# Fitting a minibinder to an NTF2 fold domain

The starting design is a helical minibinder of 91 residues, modelled against an NTF2 fold domain-containing protein from Rheinheimera. Its second helix lies across the target's strands, and its third adds contacts near the target's C-terminus.

Target sequence: MKILSSIALLMLMENSTLSEIKAPVEVLSIKASHFDVIKLAGERVDEESLGISGYNITLMEDDNNWIVYYQPADYPAGQRGSIGKKTYVVELRKTDLKIVNAYYGR

Starting binder: EENTRTAKDLTGEEHEEIYPELIAKENAVLLELQGYVNAGTKPTPSTMIPIKYRLDKAYAQTKEYFYESSPSYQTLMARLEILFSILESLQ

Predicted starting complex, target first:
Amino acid sequence: MKILSSIALLMLMENSTLSEIKAPVEVLSIKASHFDVIKLAGERVDEESLGISGYNITLMEDDNNWIVYYQPADYPAGQRGSIGKKTYVVELRKTDLKIVNAYYGR
Amino acid sequence: EENTRTAKDLTGEEHEEIYPELIAKENAVLLELQGYVNAGTKPTPSTMIPIKYRLDKAYAQTKEYFYESSPSYQTLMARLEILFSILESLQ
């Protein structure tokens, strides 16, 4: 009796498909201060006209500096650099967030 | 200003100080990589990236401070090419 009543209630709901509820999943959560560093480094990347499509971005630090490290994401295994793209590095002083170094890697 | 010194601006004494520093940086990476090779292990991606960054920095500093024709440049770069090759083999 109760099972049939529950089935009837469910059949009163819209039945175009079974439940396809898709909840968002977290991809990335970062500190706003880290985003500010990456954003400032990005201004230098834009000035160099690099275009960051196809790069992975890694934020590192040492005692005095933030380091924003851009690596081409499409390296074939065993290749010493992607065709037409090099790693790029931007270093910012932690105390005032000024860029103190920027250079290409190998 | 940013870095205002280039290879053309450095004295012989300054080159003599920078060369051993770069060799030491390369040697430090070599010892870390040798540890992985000897243990038969691979660095994780989170360990690999800082190592690759250290090599890229040494590469950029070598290009900044030494003329391509100099024996110091040639030695530093030959060693860096070996280190990059070892790093790639651990991937």

All structures and effects on binding here are computed by a structure prediction model, not measured. Each round swaps binder residues in the parent, the best design so far.

## The middle of helix 2

Round 1. Binder Lys57 forms a salt bridge with target Glu91 and lies against target Tyr103. Does swapping lysine 57 to valine reduce predicted affinity?

Result: Yes, it does, and the parent stays. Valine loses the salt bridge and only grazes Tyr103, so both charge and reach probably matter.

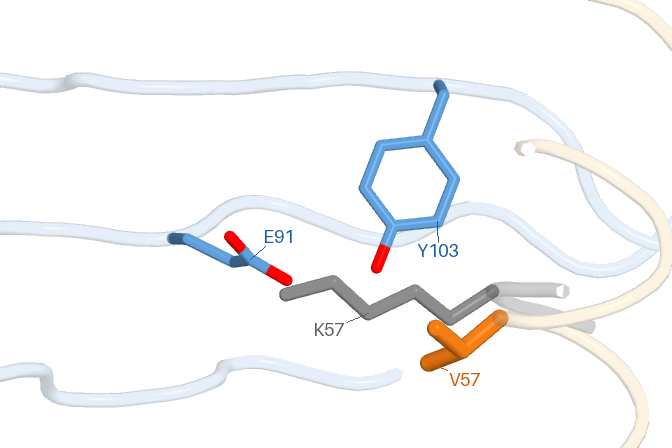
Lysine 57 to valine beside target Glu91 and Tyr103, with the old side chain gray, the new one orange and target residues blue. In every panel, a dashed line is a polar contact in that particular model; a bond that most other predictions lack is treated as absent in the text.

Round 2. Binder Tyr53 rests on target Met60, Ile67, Tyr69 and Val89 and hydrogen bonds to target Glu91. How should tyrosine 53 to arginine rank against the parent?

Result: Below it in predicted binding. Arginine reaches the same patch, forming a salt bridge with Glu91 and a hydrogen bond to target Tyr103. This largely hydrophobic surface probably prefers a ring to a flexible, charged chain.

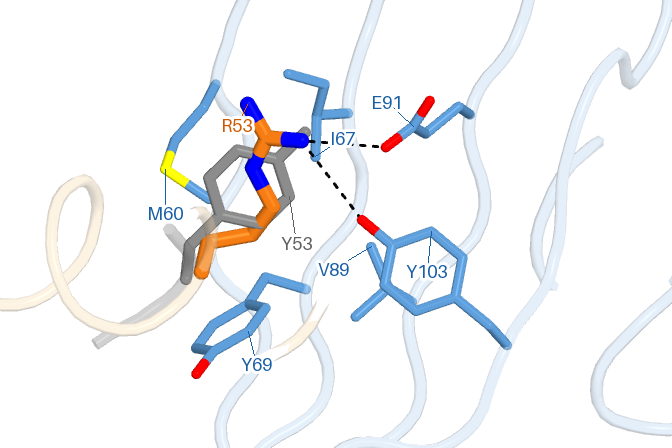
Tyrosine 53 to arginine among target Met60, Ile67, Tyr69, Val89, Glu91 and Tyr103.

## Helix 3 and the length of helix 2

Round 3. Binder Ile82, in helix 3, has no lasting contact with the target. What does isoleucine 82 to alanine do to binding?

Result: It strengthens predicted binding and is carried forward. Alanine does not engage the target either, and the contacts do not explain the gain.

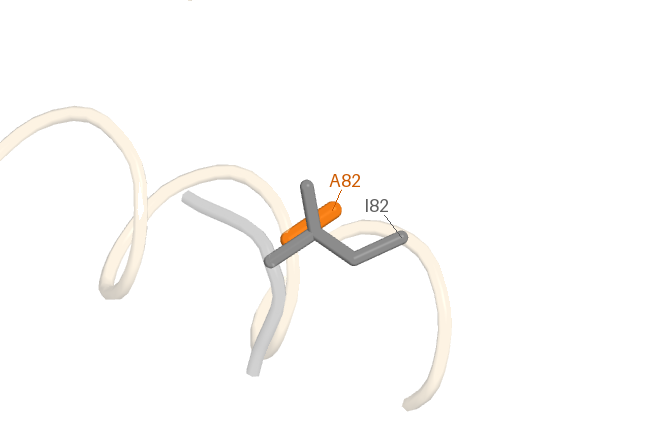
Isoleucine 82 to alanine, with no target residue near enough to draw.

Round 4. Beside binder Tyr53 on its hydrophobic patch, binder Asp56 hydrogen bonds to target Tyr69 and the backbone of target Arg106, while binder Ala60 touches target Tyr103. If we swap tyrosine 53 to phenylalanine, aspartate 56 to lysine and alanine 60 to methionine, do we lose affinity?

Result: Yes, predicted affinity falls sharply. The model cannot place the binder reliably, and no single swap can be blamed.

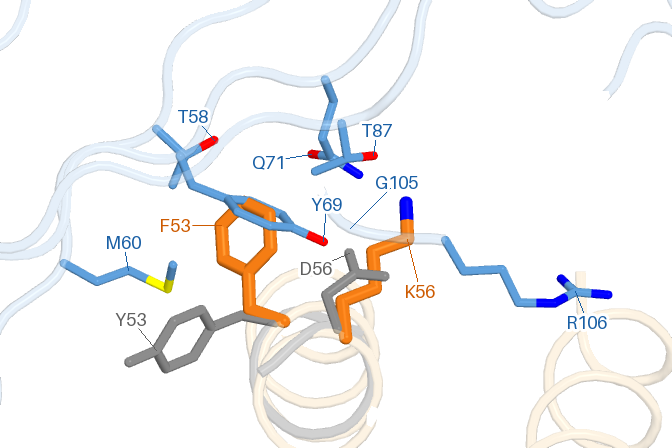
Tyrosine 53 to phenylalanine and aspartate 56 to lysine, overlaid on the parent's pose near target Met60, Tyr69 and Arg106.

Round 5. Binder Pro50 sits against target Met60. How does proline 50 to isoleucine affect the thermodynamic favorability of binding?

Result: It is essentially unaffected in the prediction, and proline stays. Isoleucine only brushes Met60, suggesting that this contact contributes little.

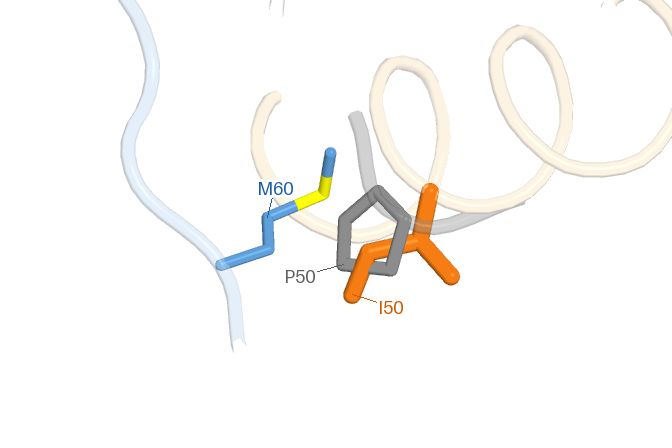
Proline 50 to isoleucine beside target Met60.

Round 6. Binder Ile49 touches target Thr58, Met60 and Tyr69, while binder Asp56 and Phe84 both meet target Arg106. Is there any binding penalty from isoleucine 49 to glutamate, aspartate 56 to glycine and phenylalanine 84 to leucine?

Result: Yes, a large predicted penalty, with no dependable placement of the binder. Glycine removes the aspartate's hydrogen bonding group and may loosen the helix, but the swaps cannot be separated.

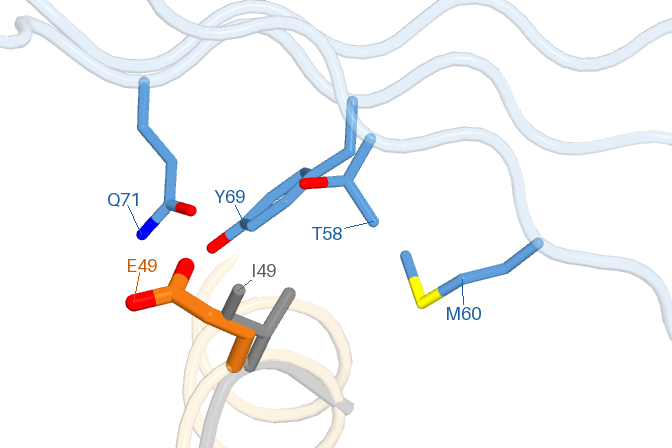
Isoleucine 49 to glutamate, overlaid on the parent's pose near target Thr58, Met60, Tyr69 and Gln71.

Round 7. Binder Lys52 hydrogen bonds to target Thr87, as binder Tyr53 does to target Glu91 and binder Asp56 to target Tyr69. Do lysine 52 to arginine, tyrosine 53 to histidine and aspartate 56 to threonine reduce affinity?

Result: Yes, modelled affinity drops. Arginine bonds to target Gln71, histidine bonds to target Tyr103, and threonine touches Tyr103 without replacing the aspartate's bonds. The smaller ring or those missing bonds could be responsible.

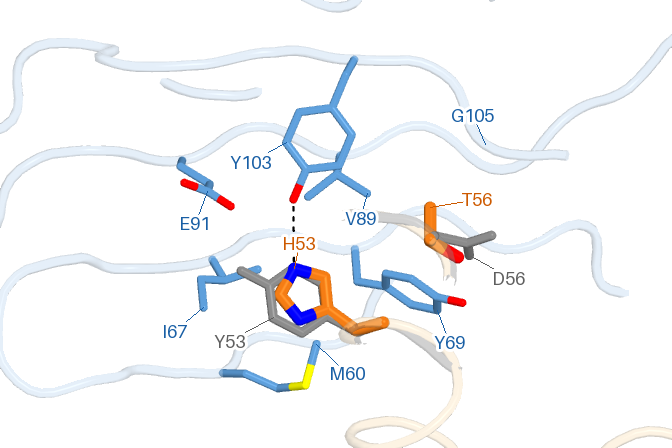
Tyrosine 53 to histidine and aspartate 56 to threonine near target Tyr69, Glu91, Tyr103 and Gly105.

## Along the target's C-terminal strand

Round 8. Binder Tyr59 and Phe84 lean on target Arg106, and binder Glu88 forms salt bridges with target Arg80 and Arg106. Where should a variant with tyrosine 59 to lysine, phenylalanine 84 to isoleucine and glutamate 88 to isoleucine rank?

Result: Far below the parent in predicted binding. The binder shifts, those salt bridges vanish, and its Lys59 brings positive charge near Arg106. Poorer charge matching is a plausible cause, though no swap is isolated.

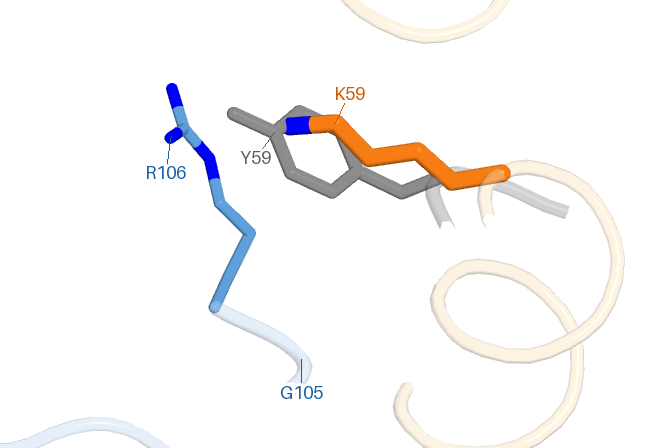
Tyrosine 59 to lysine beside target Gly105 and Arg106.

Round 9. Binder Glu64, in helix 2, makes no consistent target contact. What does glutamate 64 to arginine do to binding?

Result: It strengthens computed binding and joins the parent. Arginine hydrogen bonds to target Asn101 and the backbone of target Ala102, probably helped by its length and donor groups. The binder's N-terminal loop also engages: its Glu2 forms a salt bridge with target Arg44, and its Asn3 bonds backbone to backbone with target Val100.

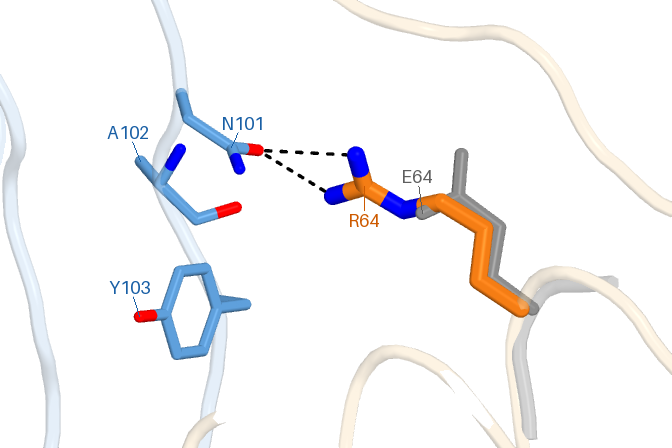
Glutamate 64 to arginine near target Asn101, Ala102 and Tyr103.

## The flanks of the interface

Round 10. Binder Ile49 now rests on target Thr58 and Tyr69. If we swap isoleucine 49 to threonine, do we lose affinity?

Result: No, predicted affinity is about the same, and the parent stays. Threonine touches the same residues, so a smaller branched side chain seems sufficient.

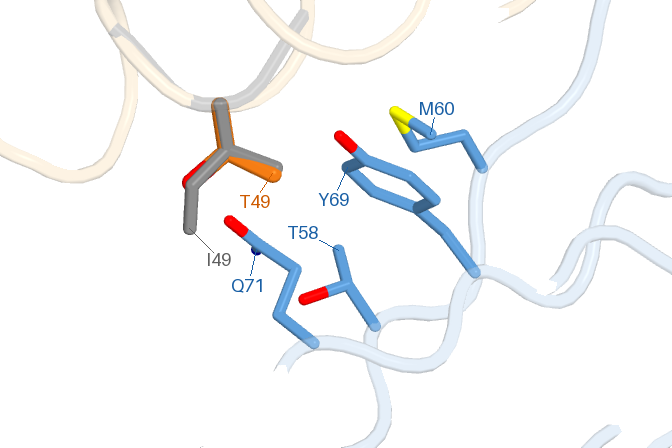
Isoleucine 49 to threonine near target Thr58, Met60, Tyr69 and Gln71.

Round 11. Binder Tyr59 covers target Gly105 and Arg106. How does tyrosine 59 to alanine affect the favorability of binding?

Result: It is about unchanged in the model, and tyrosine stays. Alanine gives up these contacts, which suggests that the ring is dispensable.

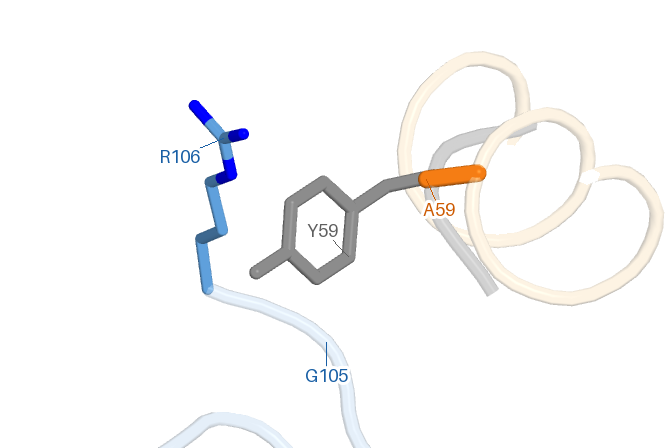
Tyrosine 59 to alanine beside target Gly105 and Arg106.

Round 12. Binder Glu2 pairs with target Arg44, while binder Ile49 and Tyr59 sit as just described. Is there any penalty from glutamate 2 to alanine, isoleucine 49 to tyrosine and tyrosine 59 to arginine?

Result: Yes, predicted binding suffers heavily. The new tyrosine reaches target Gln71 and Ala77, but the Arg44 salt bridge disappears and binder Arg59 sits against target Arg106. Charge repulsion may contribute, as in round 8, though its share is unknown.

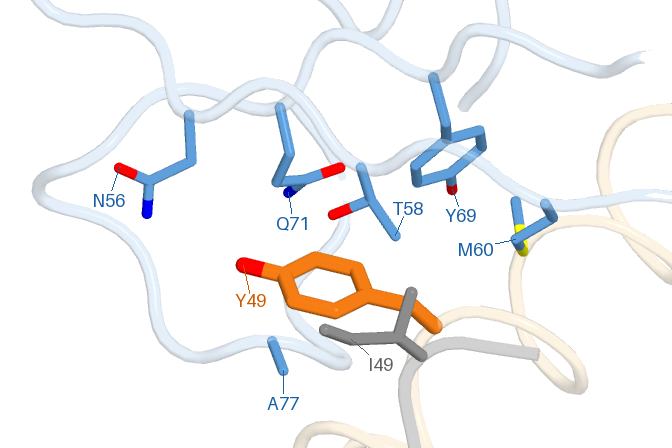
Isoleucine 49 to tyrosine near target Thr58, Tyr69, Gln71 and Ala77.

Round 13. Binder Leu31 in helix 1 and Met48 in helix 2 lack lasting target contacts, while binder Ile49 meets target Thr58 and Tyr69. Do leucine 31 to alanine, methionine 48 to tryptophan and isoleucine 49 to threonine reduce affinity?

Result: No, they raise predicted affinity, and all are carried forward. Tryptophan settles against target Tyr75, and binder Lys52 gains hydrogen bonds to target Tyr69 and Gln71. The aromatic contact may help, but only the threonine was tested alone, and it was neutral.

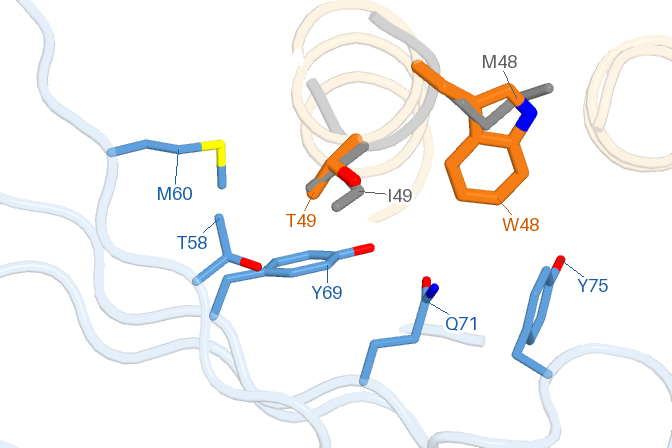
Isoleucine 49 to threonine and methionine 48 to tryptophan near target Thr58, Tyr69, Gln71 and Tyr75.

Round 14. Binder Ala82 lies clear of the target. How should alanine 82 to glutamate rank against the parent?

Result: About level in predicted binding, so alanine stays. Glutamate finds no target partner, which probably explains the indifference.

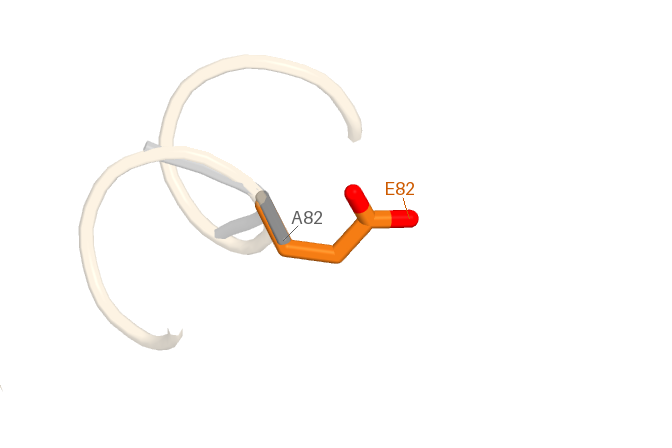
Alanine 82 to glutamate, with no target residue near enough to draw.

## Around target Tyr69

Round 15. Binder Asp56 bonds to target Tyr69 and the Arg106 backbone, and touches target Thr87 and Gly105. What does aspartate 56 to lysine alone do to binding?

Result: It greatly weakens predicted binding. Lysine keeps the backbone bond but not the bond to Tyr69. Binder Lys52 also loses its bonds to target Tyr69 and Gln71, and binder Trp48 leaves target Tyr75. A long, positive side chain one turn from Lys52 probably disrupts this network.

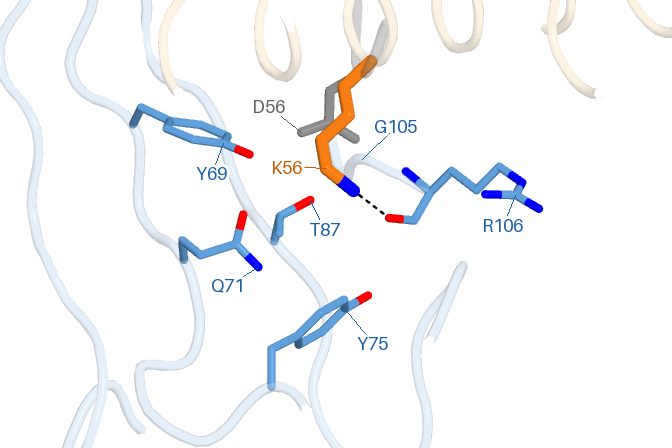
Aspartate 56 to lysine near target Tyr69, Thr87, Gly105 and Arg106.

Round 16. Binder Tyr53 still spans target Met60, Ile67, Tyr69 and Val89 and bonds to target Glu91. If we swap tyrosine 53 to isoleucine, do we lose affinity?

Result: Yes, computed affinity falls steeply. Isoleucine reaches only Met60 and Tyr69, so it seems too short to cover the patch despite being hydrophobic.

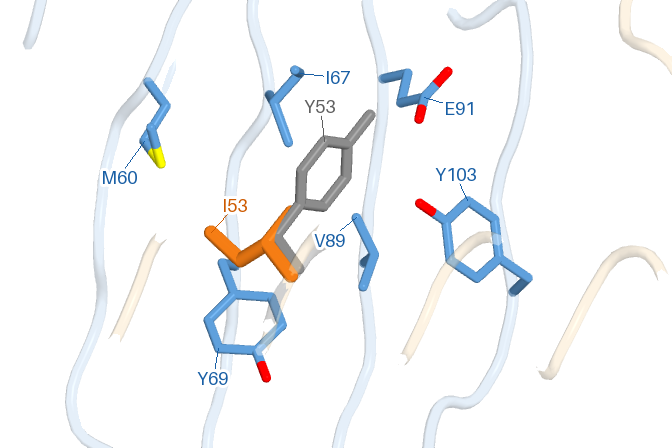
Tyrosine 53 to isoleucine among target Met60, Ile67, Tyr69, Val89 and Glu91.

Round 17. Binder Tyr53 starts from those same contacts. How does tyrosine 53 to tryptophan affect the thermodynamic favorability of binding?

Result: It is predicted to hold steady, and tyrosine stays. Tryptophan covers the whole patch and hydrogen bonds to target Tyr103 instead of Glu91. A broad ring seems more important than the particular bonding partner.

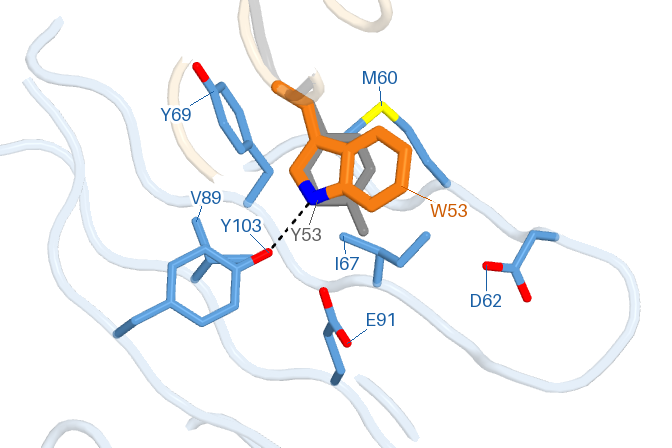
Tyrosine 53 to tryptophan among target Met60, Ile67, Tyr69, Val89, Glu91 and Tyr103.

## What this target wants

The best design comes from round 13 and ranks far above the start in predicted binding. It carries leucine 31 to alanine, methionine 48 to tryptophan, isoleucine 49 to threonine, glutamate 64 to arginine and isoleucine 82 to alanine.

Final binder: EENTRTAKDLTGEEHEEIYPELIAKENAVLAELQGYVNAGTKPTPSTWTPIKYRLDKAYAQTKRYFYESSPSYQTLMARLEALFSILESLQ

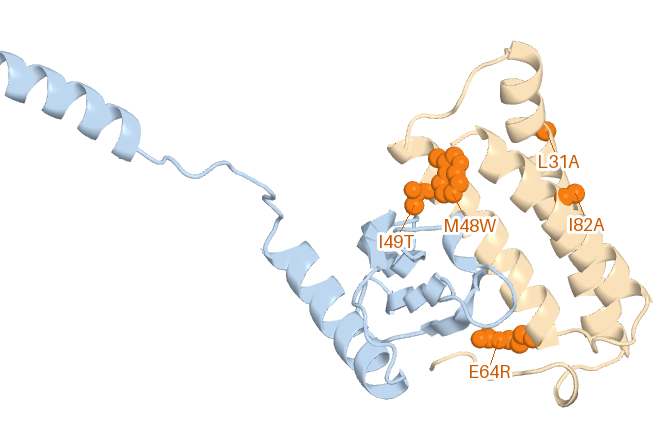
The final complex, with the target pale blue, the binder pale orange and side chains that differ from the start as orange spheres.

The predictions favor an interface carried by binder helix 2: tyrosine or tryptophan at 53 over the hydrophobic patch, aspartate at 56 for the hydrogen bond network, lysine at 57 opposite target Glu91, and arginine at 64 reaching the target's C-terminal strand. Tryptophan at 48 is favored as part of a combination. Alanine outranks isoleucine at 82 for reasons the contacts do not reveal.

The binder tolerates threonine at 49, isoleucine at 50 and alanine at 59. The predictions disfavor isoleucine or arginine at 53, lysine at 56 and valine at 57. On the weaker evidence of combined swaps, they also favor avoiding positive charge at 59 and keeping binder Glu2 and Glu88.